# Shaping a minibinder for an iron-molybdenum cofactor biosynthesis protein

How can a small helical protein cover hydrophobic side chains while also satisfying the charges and backbone groups beside them? That is the problem at this site on the dinitrogenase iron-molybdenum cofactor biosynthesis protein from Arcobacteraceae, where a helix bearing both kinds of charge meets strands and polar loops.

Target sequence: MIAIPLNKSSSTTISDLYGNAPYFALLNPTTGSFTVEENIGCGNGLDTAKFVKDLGVTSTIFFHMGEGVFNYLNENEIKVFSATKMYLSIEDIYRSLLENSCKIVTKHNCESLLDPGTASCACECEDRS

Starting binder, 63 residues: NPVSPEAMADIRERARRIREFAERQGGMNPKVAAYIRFMARQTENQLPDVPEEEFYELLRQLL

Each round makes substitutions in the template, the best binder so far. Every structure here, and every gain, loss or tie, is computed rather than measured.

## Round 1

Q: Are R17P and R37I predicted to be tolerated without loss of affinity?

A: No, predicted affinity falls sharply. In the template, R17 on helix 1 forms a salt bridge with target E91, and R37 on helix 2 rests against target T31. The variant cannot be placed reliably. Proline removes the charge and probably disrupts the helix, though its effect is not isolated.

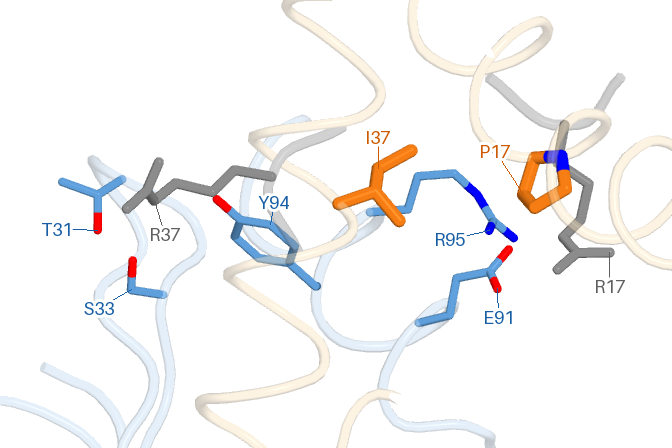
R17P and R37I overlaid on the template's pose near target T31 and E91, with old side chains gray, new ones orange and target residues blue. In every panel, a dashed line is a polar contact in that particular model; only those that persist from model to model count as bonds in the text.

## Round 2

Q: Does the F38L, Q46L variant gain or lose predicted affinity?

A: It loses a great deal, and no dependable binding position emerges. Binder F38 sits among target L27, G32, F34, I90, E91 and Y94, while binder Q46 meets target T12. Leucine may underfill the ring's space between strands and helix, but either substitution could contribute.

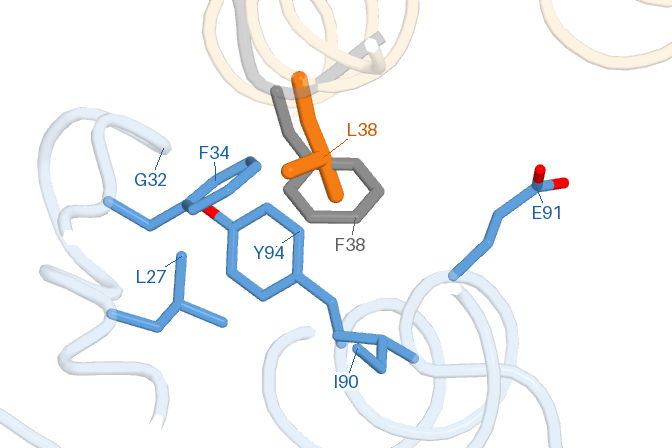
F38L overlaid on the template's pose among target L27, F34, I90 and Y94.

## Round 3

Q: Would the A34G, Q42M variant be expected to outcompete the template?

A: Plausibly not; they look evenly matched, so the template stays. On helix 2, glycine only grazes target T31, where alanine was seated. Methionine keeps glutamine's contact with target F34 and adds T12 and I90. A loss and a gain may be cancelling.

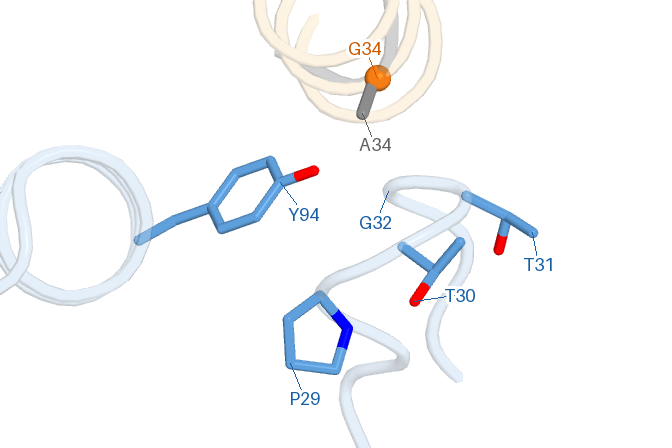
A34G beside target T31, G32 and Y94.

## Round 4

Q: If R14H and R41N went into the binder, would the modelled complex be more or less stable?

A: Much less stable, with no trustworthy arrangement. In the template, R14 on helix 1 brushes target E91, and R41 on helix 2 lies against target F34. Both replacements give up reach and positive charge, either of which might matter.

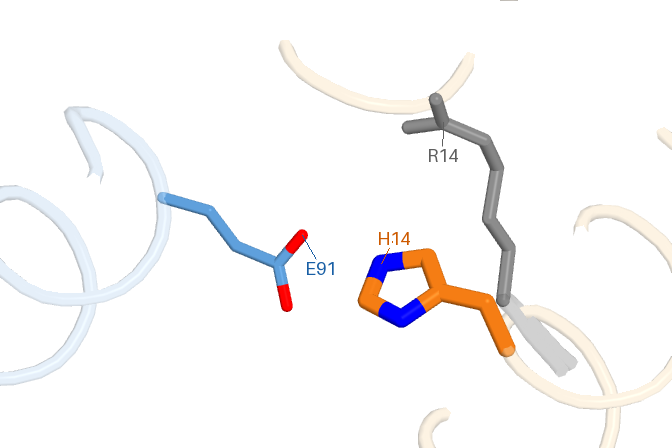
R14H overlaid on the template's pose near target E91.

## Round 5

Q: Is Q42M alone tolerated without loss of predicted affinity?

A: Yes, and predicted affinity even improves, making this the template. Methionine retains target F34 and reaches I90, while binder Y35 gains contact with target Y94. A flexible nonpolar chain probably suits this hydrophobic patch better than an amide does. This also suggests that A34G offset the benefit in round 3.

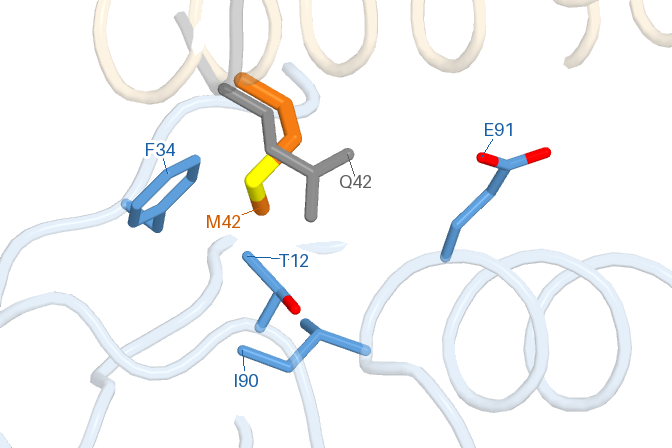
Q42M beside target F34 and I90.

## Round 6

Q: Does the A34I, Q46M variant gain or lose affinity in the model?

A: It loses heavily, and its placement is uncertain. Template residues A34 and Q46 touch target T31 and T12, respectively. Branched isoleucine may crowd the target loop, although methionine could share the blame.

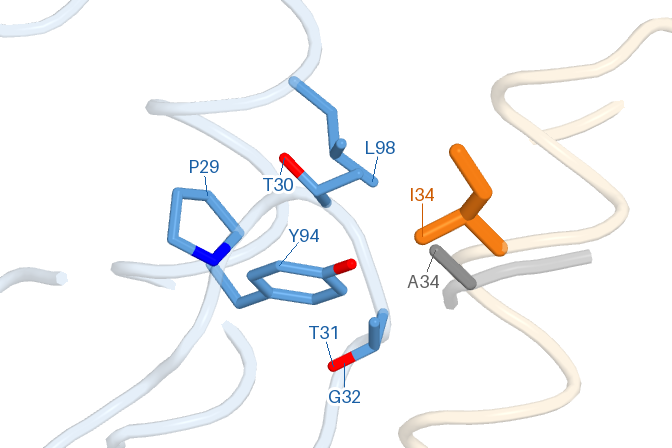
A34I near target T30, T31 and Y94.

## Round 7

Q: Would the E23A variant be expected to outcompete the template?

A: No, it is predicted to lose. Neither side chain at this helix 1 position makes lasting contact with the target. A like-charge approach between binder R17 and target R95 disappears, which should help if anything, so the contacts do not explain the result.

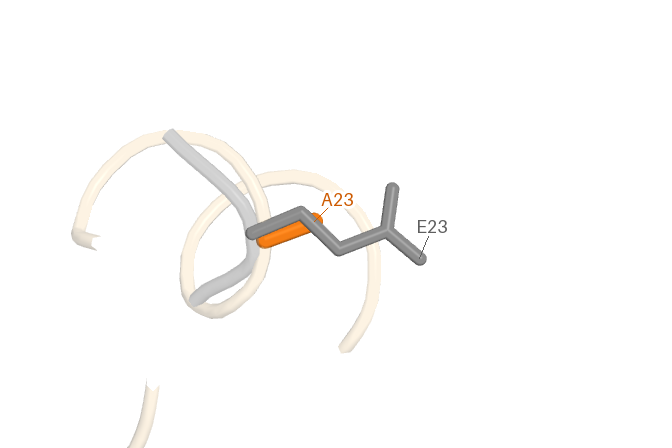
E23A, with no target residue close enough to draw.

## Round 8

Q: With E44A and F55Y, would the modelled complex be more or less stable?

A: More stable, and both enter the template. Neither position, on helices 2 and 3 respectively, steadily touches the target before or after. Elsewhere, binder N45 gains a hydrogen bond to the target S9 backbone and contact with F34, and binder M42 reaches target T12. Binder R37 loosens from target T31, and binder R17 no longer sits close to target R95. The benefit seems indirect and cannot be assigned to either substitution.

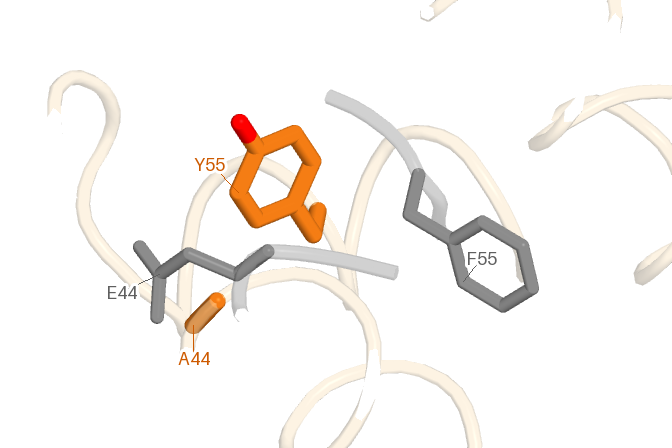
E44A and F55Y, with no target residue close enough to draw.

## Round 9

Q: Is A34L predicted to be tolerated without loss of affinity?

A: No, the predicted loss is large. Alanine touches target T31, whereas leucine also meets T30 and Y94. More contact need not mean a better fit: the added bulk probably keeps helix 2 from seating well, as isoleucine may have done.

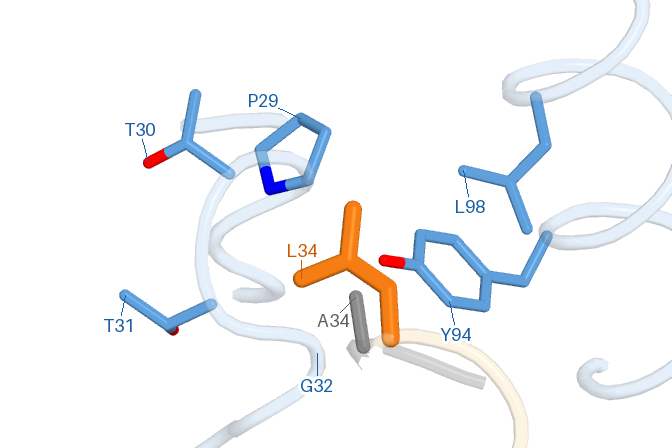
A34L beside target T30, T31 and Y94.

## Round 10

Q: Does the A33L, N45Y variant gain or lose predicted affinity?

A: It gains, and becomes the template. Both positions lie on helix 2, but 33 has no steady target contact either way. Tyrosine keeps asparagine's links to target S9 and F34, adds a hydrogen bond to the S11 backbone, and lies against S9, S10, S11 and V36. Binder R14 gains a salt bridge with target E91, while binder M42 leaves target T12. The ring's wider coverage is a plausible cause, though A33L may contribute.

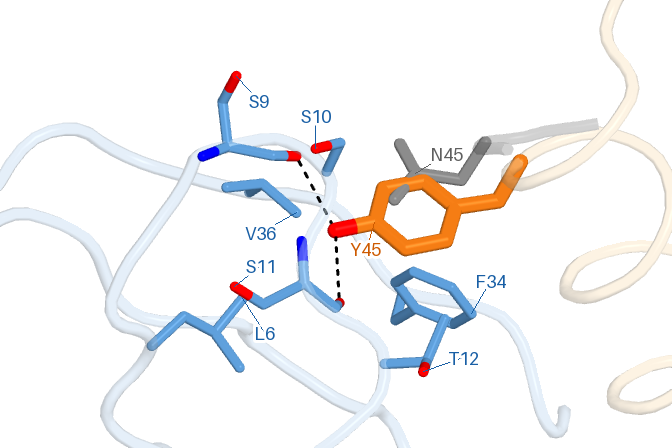
N45Y among target S9, S10, S11, F34 and V36.

## Round 11

Q: Would the Y35F, Y45F variant be expected to outcompete the template?

A: Plausibly not; they are predicted to be level, and both tyrosines stay. Without their hydroxyls, binder position 35 loses hydrogen bonds to target E91 and R95, and position 45 loses those to the serine loop. Both rings remain packed, while binder R41 and M42 pick up target S33 and T12, respectively. The rings seem to matter more than the hydroxyls.

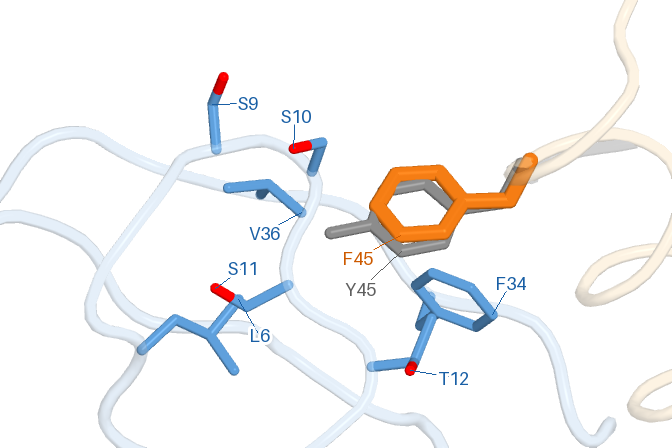
Y45F near target S10, T12, F34 and V36.

## Round 12

Q: If R24K went into the binder, would the modelled complex be more or less stable?

A: About equally stable, so R24 stays. Lysine on helix 1 preserves the salt bridge with target E99 and avoids arginine's closeness to target R95, although binder Y35 loses its packing against R95. Either positive side chain appears to serve.

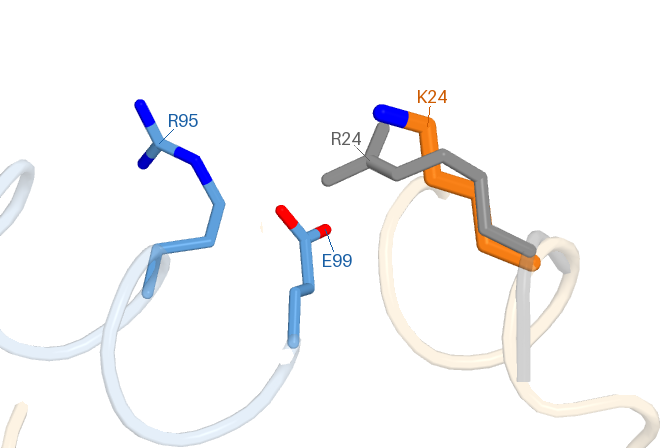
R24K near target R95 and E99.

## Round 13

Q: Are Y35E and Y45M tolerated without loss of predicted affinity?

A: No, it drops steeply, and the binder finds no reliable position. The template's Y35 covers target E91, Y94, R95 and L98, and its Y45 spans the serine loop and neighbouring strand. Both rings go at once, and glutamate may also repel target E91.

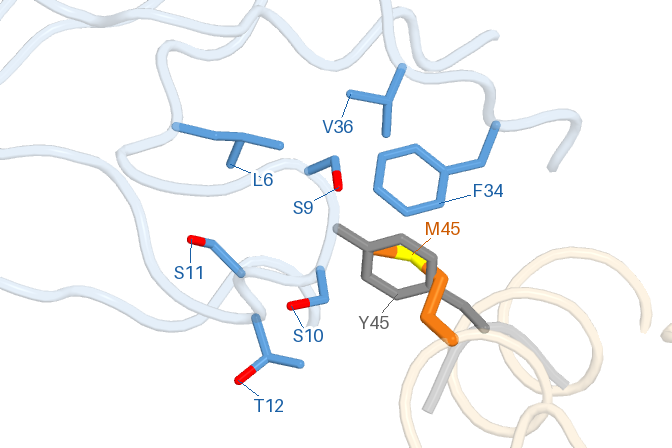
Y45M near target S9, S11, F34 and V36.

## Round 14

Q: Does the Y35R variant gain or lose computed affinity?

A: It loses substantially. Arginine forms a salt bridge with target E91 but puts positive charge beside R95 and gives up tyrosine's packing against E91, Y94 and L98. Binder F21 also loses target R95. The new ion pair apparently cannot replace a broad aromatic face.

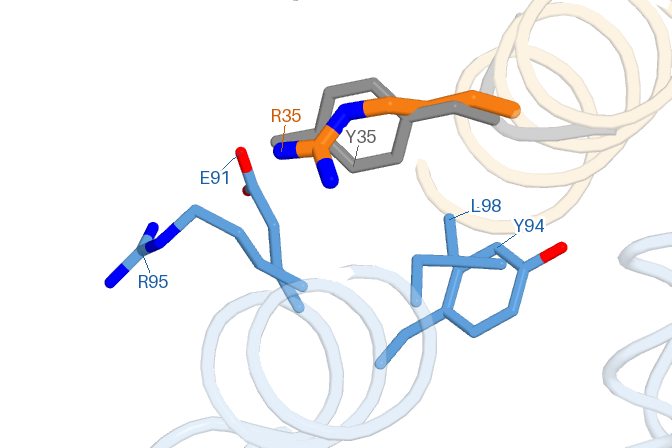
Y35R beside target E91, Y94, R95 and L98.

## Round 15

Q: Would the F21V variant be expected to outcompete the template?

A: No, the prediction is that it would lose. Phenylalanine on helix 1 spans target R95, L98 and E99, while valine reaches only R95. Binder K31 also loses its hydrogen bond to the target L98 backbone, and binder M42 trades target I90 for T12. Valine is probably too short for this surface.

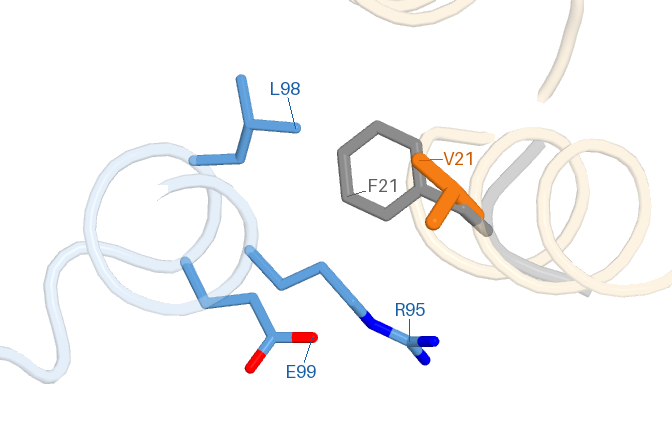
F21V near target R95, L98 and E99.

## Round 16

Q: With Y45H, would the modelled complex be more or less stable?

A: About equally stable, leaving the template unchanged. Histidine hydrogen-bonds to the target backbone at S10 and S11 instead of S9 and S11, and still rests against S10 and F34. Binder M42 regains target T12. A smaller ring seems adequate here.

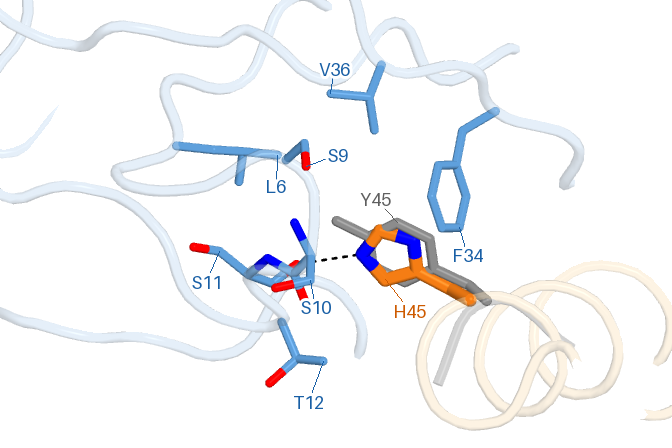
Y45H beside target S10, S11 and F34.

## Round 17

Q: Are F21Y and R37L predicted to be tolerated without loss of affinity?

A: No, predicted affinity is far lower. Of phenylalanine's target partners, tyrosine keeps L98 but loses R95 and E99. Binder position 37 only skims target T31 and G32 before and after. Target E91 loses its salt bridge with binder R14 and its packing with binder Y35. The added hydroxyl may displace helix 1, but R37L cannot be excluded.

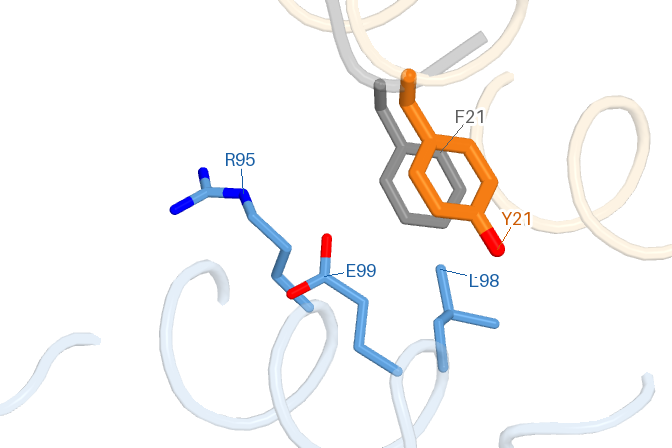
F21Y near target R95, L98 and E99.

## What this target wants from a binder

The best design is the round 10 template, carrying A33L, Q42M, E44A, N45Y and F55Y. It is predicted to bind far better than the start, with a confidently modelled interface.

Final sequence: NPVSPEAMADIRERARRIREFAERQGGMNPKVLAYIRFMARMTAYQLPDVPEEEYYELLRQLL

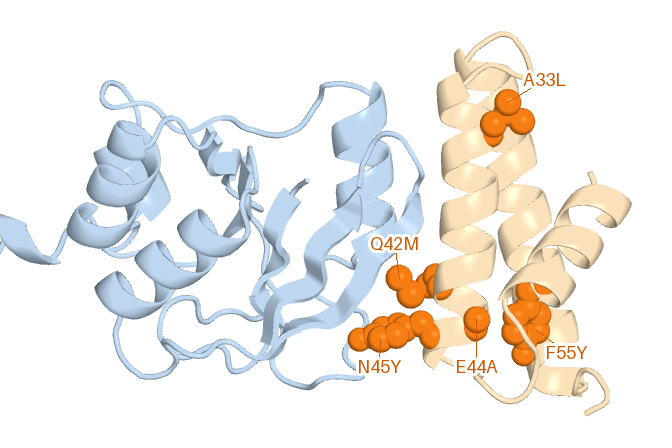
The final complex, with the target pale blue, the binder pale orange and side chains that differ from the start as orange spheres.

The predictions favor an aromatic and nonpolar face, carried mainly by helix 2. Binder F21 and a ring at 35, tyrosine or phenylalanine, cover the target helix. Binder F38 fits between helix and strands, although it is never substituted alone. Methionine at 42 links target F34 and I90, and a ring at 45 meets the serine loop, where tyrosine, histidine and apparently phenylalanine all serve.

Around this face, the favored design sets binder R14 and R17 against target E91, and arginine or lysine at 24 against target E99. Binder position 34 does best as alanine. The predictions argue against bulk at 34, charge at 35, a small side chain at 21 and probably proline within helix 1. Positions away from the interface also need care, as E23A shows.